# An antibody Fv against a Flavobacteriales ABM domain

Target, an ABM domain-containing protein from Flavobacteriales: MNRLYIVALFHFKENYLDEALQLLEKLVAGTRKEEGCLQYDLVEDVDNKGIFFLMELWETAELHRQHSASEHLSEFRKNAAPLFESSTEVYRGSKVF

Starting antibody Fv: VH: QVQLVQSGAEVKKPGASVKVSCKASGYTSSIKSMNWMRQAPGQGLEWMGWIDAVIDEITYADKFQGRVTFTLDTSISTAYMELSRLRSDDTAVYYCARIDQRLGAFAYWGQGTLVTVSS VL: DVVMTQSPLSLPVTLGQPASISCRSSQSLLDGYFRTLLHWYLQKPGQSPQLLIYLASNRASGVPDRFSGSGSGTDFTLKISRVEAEDVGVYYCMQSVEFPYTFGQGTKLEIK

The two are predicted to dock like this:
């Protein structure tokens, strides 16, 4: 019951999708090596170009907070900021079934 | 309609404890988290900490560590903040508030509970 | 701790005139999901704080469009295009990027 589920919705500018995906690939690869990262998958919306879901599962909220200080997240943060079309949405949850 | 309703004003002597309640309504399920703030007379807002039953986390701001306790009773959707060893500088209005996850902000505030500590 | 610094702390304004409040943070308020976790609240006399602006620039439900927020990184601005009598109160910026969550000192807006 201590595992943290996160869904983040990213909306990128369509003309920068290749650059966004290159940055996300590096982020995903680095994050999957972190202690407590049980899932970290980028999923594309089936109908809307430029909309992606980051599907995360963390062993604990503390290990997710340590991820916030990681070098690969800092790199992503610096380089991806100008590529967004609109604000990111983030949802935190726990398993019900 | 989401509402947070707090217990009424209290007058306490130095050294006593106070327990403020915050009952949530208008949610489809019982609340699982709560933040607490206070505001001394004529002063700004100060975060005291939070309790989050989803991730089994309680965080107290350093200033209150050792004197404050947060609890949740999910059966009645009520959060509690207890502050012990009261001093005159604990006189303040105490607020409960909830973050709306989508907004990342305190979207829902209780009406406030005045706690007066005087000899 | 993230220090939030507001200016001015006192803001007398003539009815119908614009008003502007600055908020500066001691560090970036951008989180790992590219949200700018900077929010503005109004506390009217005798009331609880109410959310005005979330994520730097989005108006909360029911907030008139004369309120707008802007800024990024560490520098943020709240603007009121035409001040009305009901806008009187204390305005706070707040960060929710890391614990402890912190507020600016407050800006008291009053009609002169």

Binder residues carry the prefix H: for the heavy chain or L: for the light chain, and residues without a prefix belong to the target. Numbering is sequential along each chain and follows no antibody scheme. All structures and binding effects here came from computation, not measurement.

The site spanned strands and helices of the target. In the starting model, CDR-H2 formed salt bridges from H:D52 to R92 and from H:E57 to R65, while CDR-H3 lay against Y91 and R92. In CDR-L1, L:Y33 sat among I6, A8, F10 and V90 and hydrogen-bonded to E56 and H64. Beside it, L:F34 covered F76, R77, A80, A81 and F84, and L:R35 rested on T88 and V90. Each variant was built on the best design so far, the incumbent, and compared with it.

## CDR-L1 and the first two heavy-chain loops

Variant 1 combined G to S at position L:32 with F to N at position L:34, and predicted affinity increased over the starting design. The glycine had only grazed L73 and R77, whereas serine hydrogen-bonded to S68 and packed against S68 and L73. Asparagine kept R77 and F84 but gave up the ring's contacts with F76, A80 and A81. Elsewhere, H:R102 reached E89. Small polar side chains seemed to suit this largely helical surface, though neither mutation could be credited alone. Both were carried forward.

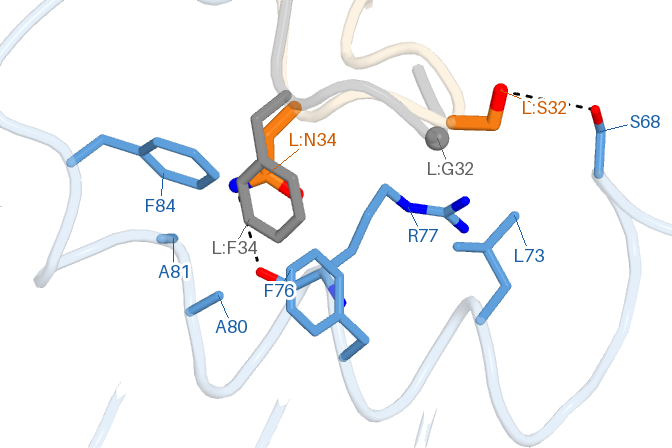
G to S at position L:32 and F to N at position L:34, with old side chains in gray, new ones in orange, and target residues including S68, L73, R77 and F84 in blue. The close-ups each come from a single predicted structure, whose polar contacts are dashed; a bond that most other predictions lack is treated as absent in the text.

When S to E at position H:33 was applied in variant 2, computed binding went up. Neither side chain at this CDR-H1 position held a steady contact with the target. H:V54 gained packing against R92, while H:Q101 lost its hydrogen bond to the R92 backbone. A longer-range attraction to the site's arginines was conceivable, but the contacts did not explain the gain. This variant became the incumbent.

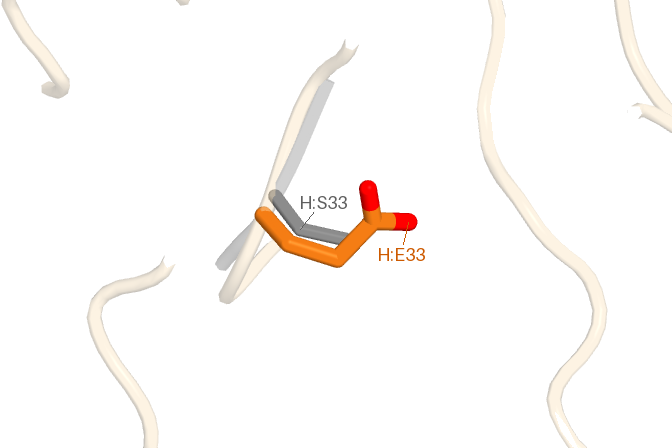
S to E at position H:33, with no target residue near enough to be drawn.

Variant 3, N to Y at position L:34, was likely a poorer binder than the incumbent. In the incumbent's model, the asparagine hydrogen-bonded to the R77 backbone as well as touching R77 and F84. Tyrosine lay against A81 and F84 and let go of R77, while L:Y33 picked up I6. The new packing apparently did not repay the loss of the short amide's hydrogen bond, and L:N34 stayed.

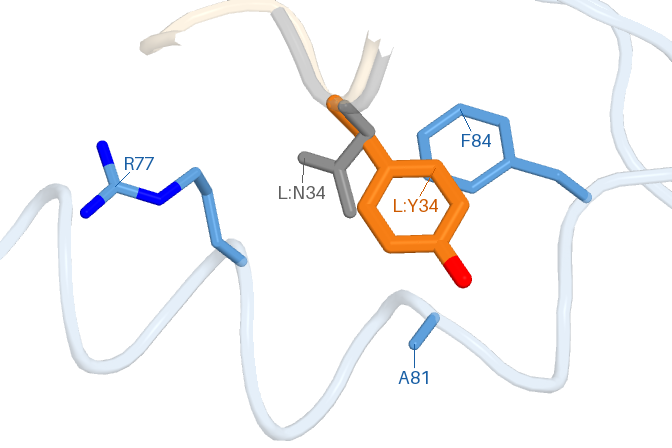
N to Y at position L:34, beside R77, A81 and F84.

After V to L at position H:54 and S to G at position L:32, the interface of variant 4 was plausibly less stable. The valine had packed against R92 and made a backbone hydrogen bond to N2, whereas leucine touched S94 instead. Glycine, having no hydroxyl, lost the bond to S68 and only brushed L73 and R77. Either loss could have mattered, and neither mutation was kept.

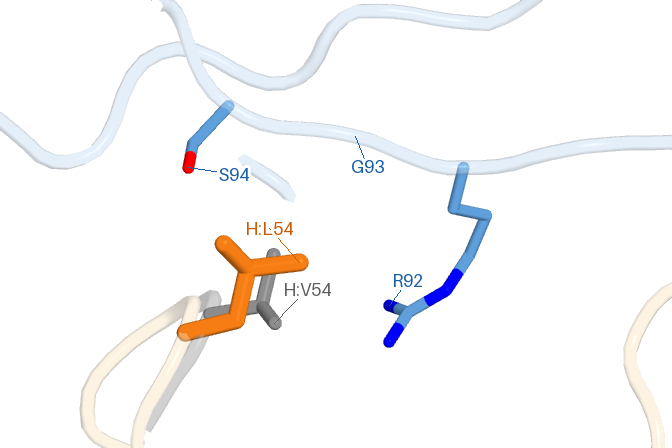
V to L at position H:54, beside R92, G93 and S94.

Variant 5 carried K to Y at position H:32 and N to F at position L:34, and the predicted verdict was strongly destabilizing for binding. The lysine had made glancing contact with S94, and tyrosine found no steady partner. Phenylalanine added A81 but lacked the hydrogen bond to the R77 backbone. L:Y33 gained I6, while H:V54 parted from R92 and L:R35 from T88. With contacts lost on both chains, the cost could not be assigned to one mutation, and the pair was dropped.

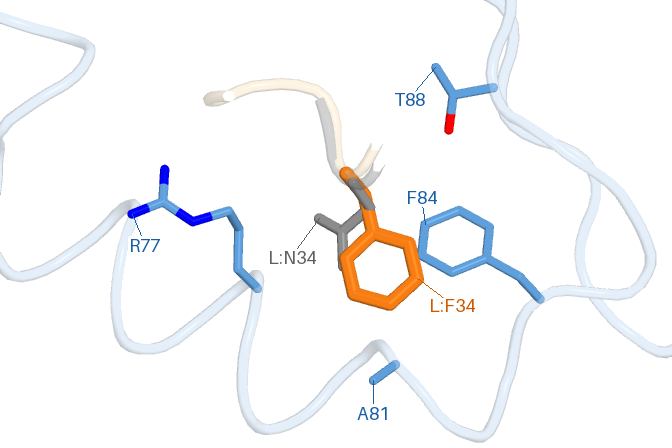
N to F at position L:34, beside R77, A81, F84 and T88.

## CDR-L1 between the helices and the strands

Following D to I at position L:31 in variant 6, predicted affinity decreased sharply. The aspartate had scarcely reached R77, yet the variant could not be placed on the target with confidence. Aspartate may have supported the loop's shape or complemented the charge of R77, roles that a branched hydrocarbon would fill poorly. Its direct contact was too slight to explain the drop. The incumbent stood.

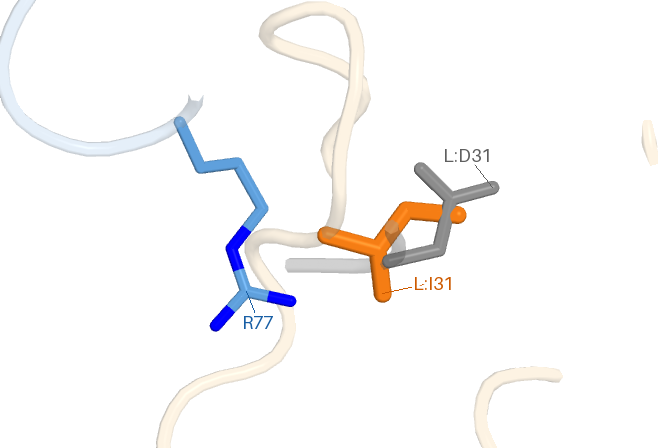
D to I at position L:31 near R77, with the variant laid onto the earlier design's pose.

With R to F at position L:35 in variant 7, modelled binding went far down. Arginine had lain across T88 and V90, and no reliable binding geometry emerged for the variant. A rigid, uncharged ring was presumably a poor substitute for a long, flexible side chain that could pack while keeping its charged tip in water. L:R35 was retained.

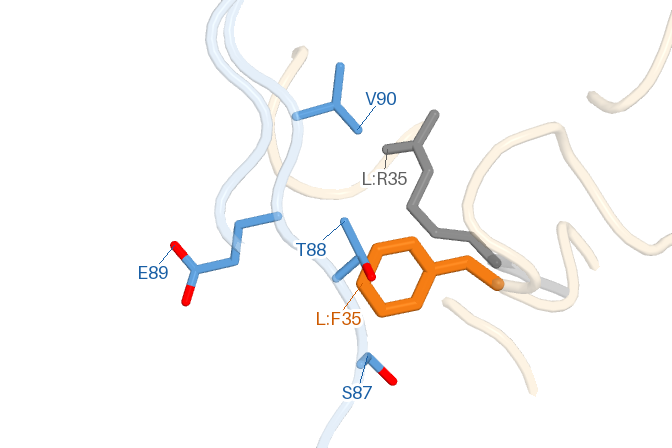
R to F at position L:35 near S87, T88, E89 and V90, with the variant superposed on the earlier design's pose.

Variant 8, S to W at position L:32 with Y to F at position L:33, was likely a much poorer binder than the incumbent. Its placement was uncertain, so only the old contacts could be read. The mutations removed the serine hydroxyl that bonded to S68 and the tyrosine hydroxyl suited to bonding with E56 and H64, and tryptophan added considerable bulk. Crowding and unsatisfied polar groups were both possible causes. Neither mutation was adopted.

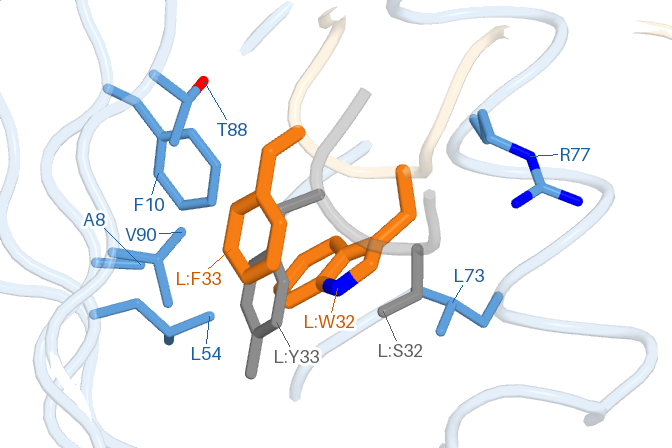
S to W at position L:32 and Y to F at position L:33, with target residues including A8, F10, L73 and V90.

After S to H at position L:32 alone, the interface of variant 9 was plausibly far less stable. Histidine still packed against S68 and L73, but its hydrogen bond went to H64 instead of S68. L:Y33 lost its packing against H64, and H:V54 lost R92. This suggested that the larger ring gained its bond by disturbing the neighbouring tyrosine. Serine stayed.

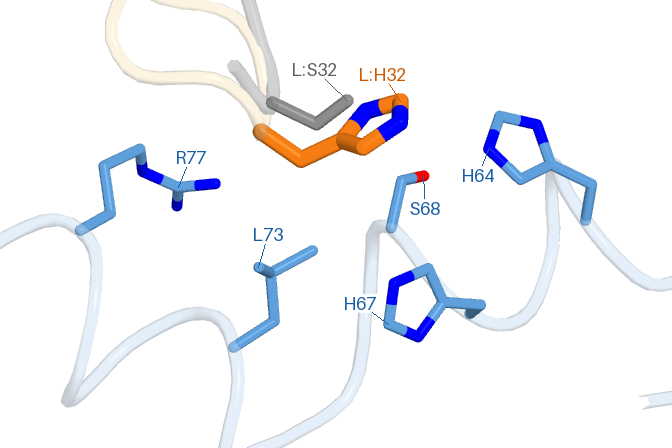
S to H at position L:32, among H64, H67, S68, L73 and R77.

Variant 10 carried only N to F at position L:34, and the computed verdict was destabilizing for binding. The ring spread over F76, R77, A80, A81 and F84, as it had at the start. However, the hydrogen bond to the R77 backbone disappeared, as did the contacts of H:V54 with R92 and L:R35 with T88. Broader packing appeared to be worth less than what it displaced, and the mutation was set aside. The steeper fall of variant 5 implied that its tyrosine at H:32 had added a cost.

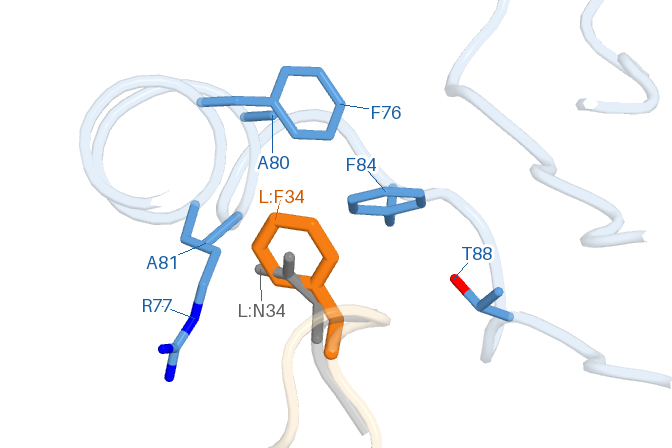
N to F at position L:34, with F76, R77, A80, A81, F84 and T88.

Following S to G at position L:32 and N to F at position L:34 in variant 11, expected affinity fell far below the incumbent's. This restored the starting CDR-L1 while keeping H:E33, and the complex no longer had a dependable geometry. Removing the side chains that bonded to S68 and the R77 backbone probably loosened the loop's hold on the helices. The incumbent was unchanged.

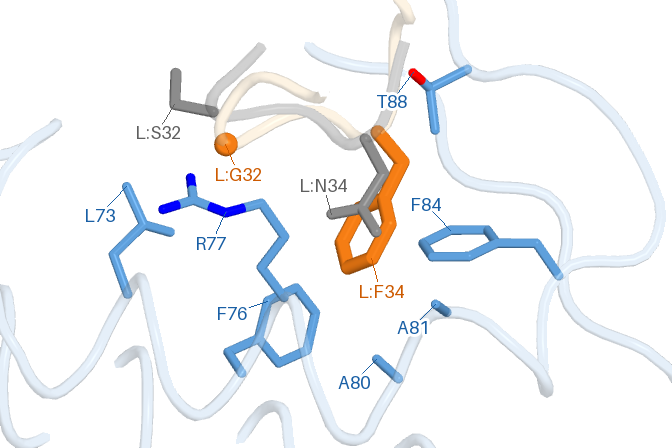
S to G at position L:32 and N to F at position L:34, with target residues including L73, F76, R77 and F84.

## CDR-H3 and the surrounding loops

When variant 12 introduced K to N at position H:32 and Q to H at position H:101, predicted binding went down. Asparagine lost the lysine's faint contact with S94, while histidine packed against R92 as glutamine had. These small differences did not explain the decline or single out its source. Both mutations were discarded.

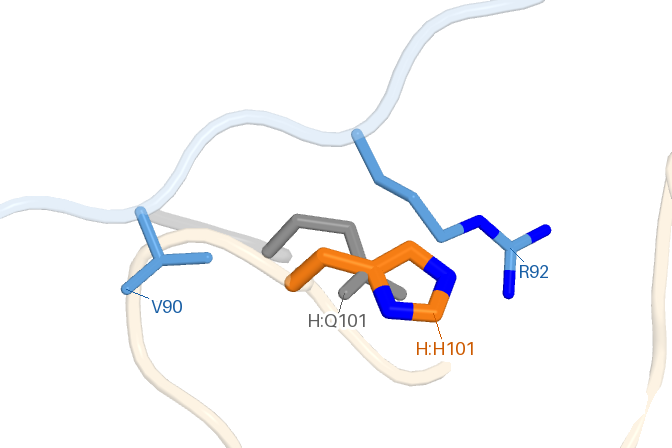
Q to H at position H:101, beside V90 and R92.

Variant 13, R to K at position H:102, was likely a better binder than the incumbent. The incumbent's arginine had touched Y91, whereas lysine lay against both E89 and Y91. Next to it, H:Q101 gained packing against Y91 and recovered its hydrogen bond to the R92 backbone. The slimmer side chain kept a positive charge near E89, though without a salt bridge, and may have let the loop settle along the strand. This variant became the incumbent.

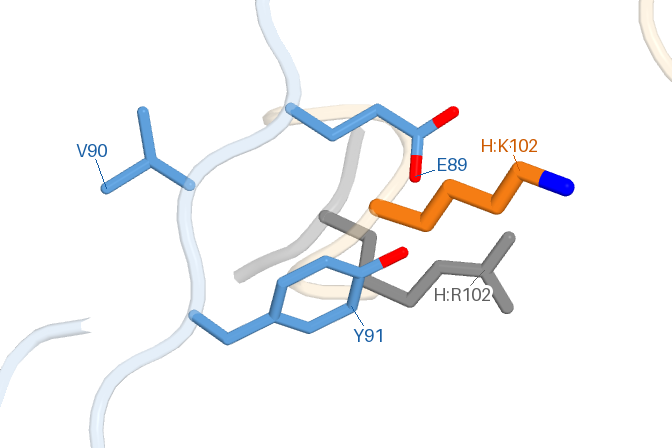
R to K at position H:102, beside E89, V90 and Y91.

After F to L at position H:106 and T to I at position L:36, the interface of variant 14 was plausibly more stable. Neither position made a lasting contact with the target before or after, so the contacts offered no explanation. Altered packing within the Fv might have supported CDR-H3 or CDR-L1. Both mutations were carried forward, with their separate contributions unknown.

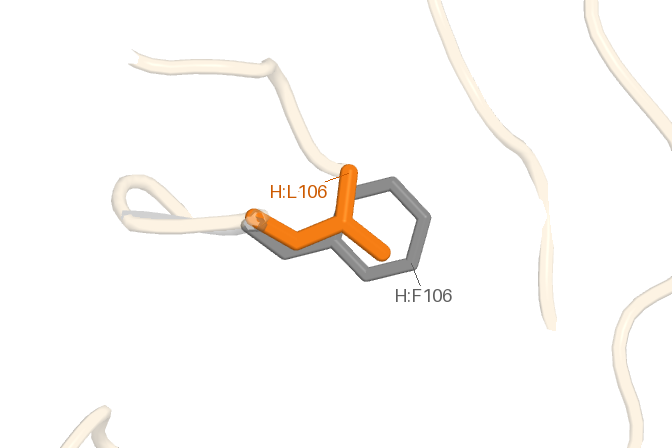
F to L at position H:106, with no target residue within drawing range.

Variant 15 carried K to W at position H:102, and the modelled verdict was strongly destabilizing for binding. Lysine had fitted against E89 and Y91, but with tryptophan no trustworthy pose was found. Lysine and arginine were both flexible and positive, so rigid bulk, lost charge or both could have been responsible. H:K102 remained.

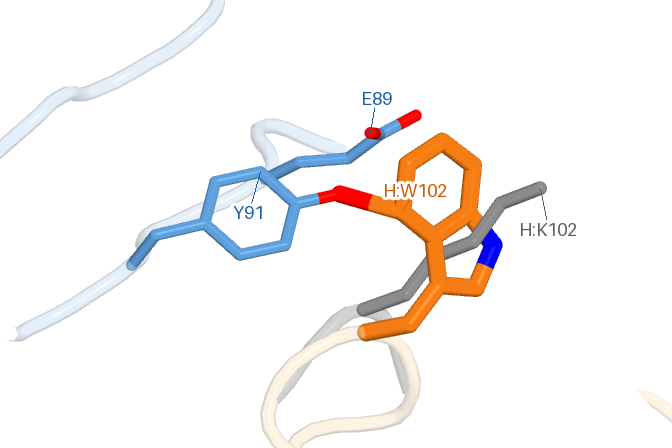
K to W at position H:102 near E89 and Y91, with the variant laid onto the earlier design's pose.

Following V to L at position H:54 and N to F at position L:34 in variant 16, predicted affinity decreased. Leucine kept R92 and added S94. Phenylalanine kept R77 and F84 and added A80 and A81, but again gave up the backbone hydrogen bond. That loss was consistent with variant 10, while the leucine's own effect remained unresolved. Neither mutation was kept.

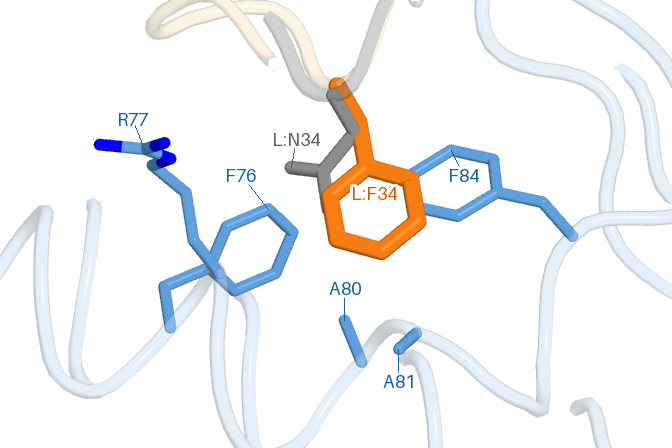
N to F at position L:34, beside F76, R77, A80, A81 and F84.

## The whole interface

The best design was variant 14, which was predicted to bind far better than the start and had a confidently modelled interface. It differed from the start by H:E33, H:K102, H:L106, L:S32, L:N34 and L:I36.

Final sequence: VH: QVQLVQSGAEVKKPGASVKVSCKASGYTSSIKEMNWMRQAPGQGLEWMGWIDAVIDEITYADKFQGRVTFTLDTSISTAYMELSRLRSDDTAVYYCARIDQKLGALAYWGQGTLVTVSS VL: DVVMTQSPLSLPVTLGQPASISCRSSQSLLDSYNRILLHWYLQKPGQSPQLLIYLASNRASGVPDRFSGSGSGTDFTLKISRVEAEDVGVYYCMQSVEFPYTFGQGTKLEIK

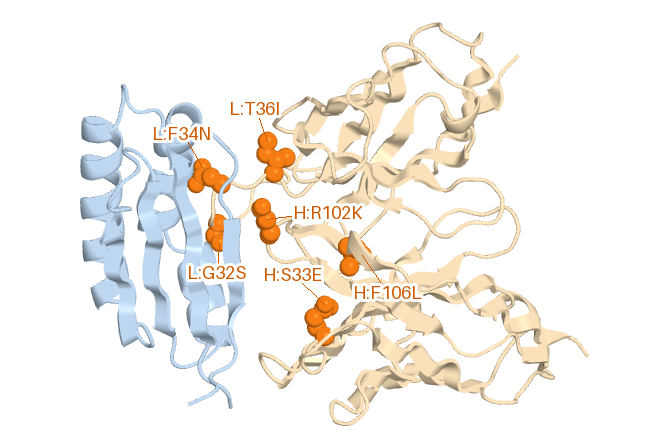
The final complex, with the target in pale blue, the binder in pale orange and the side chains that differ from the start as orange spheres.

On the light chain, the predictions favored a tyrosine flanked by small polar residues. L:Y33 packed against A8, F10 and V90, hydrogen-bonded to E56 and H64, and made a backbone hydrogen bond to T88, although it was never mutated alone. L:S32 bonded to S68, and L:N34 to the R77 backbone. Around these, the models preferred aspartate at L:31 and arginine at L:35, the latter lying over T88 and V90.

On the heavy chain, the predictions favored lysine at H:102 against E89 and Y91, with H:Q101 bonding to the R92 backbone and H:V54 packing against R92. The acidic H:D52 and H:E57 paired with R92 and R65. Like H:I55 against A61 and the light chain's hydrogen bond from L:N58 to S87, these salt bridges were never tested by mutation. H:E33 and the H:L106 and L:I36 pair were favored despite having no steady target contact.

The predictions argued against aromatic rings at L:32, L:34, L:35 and H:102, and against isoleucine at L:31. Glycine at L:32, leucine at H:54 and replacements of H:K32 or H:Q101 also fared poorly, but only ever appeared alongside another mutation. Overall, the models of this site favored compact, well-placed hydrogen bonds over wider hydrophobic coverage.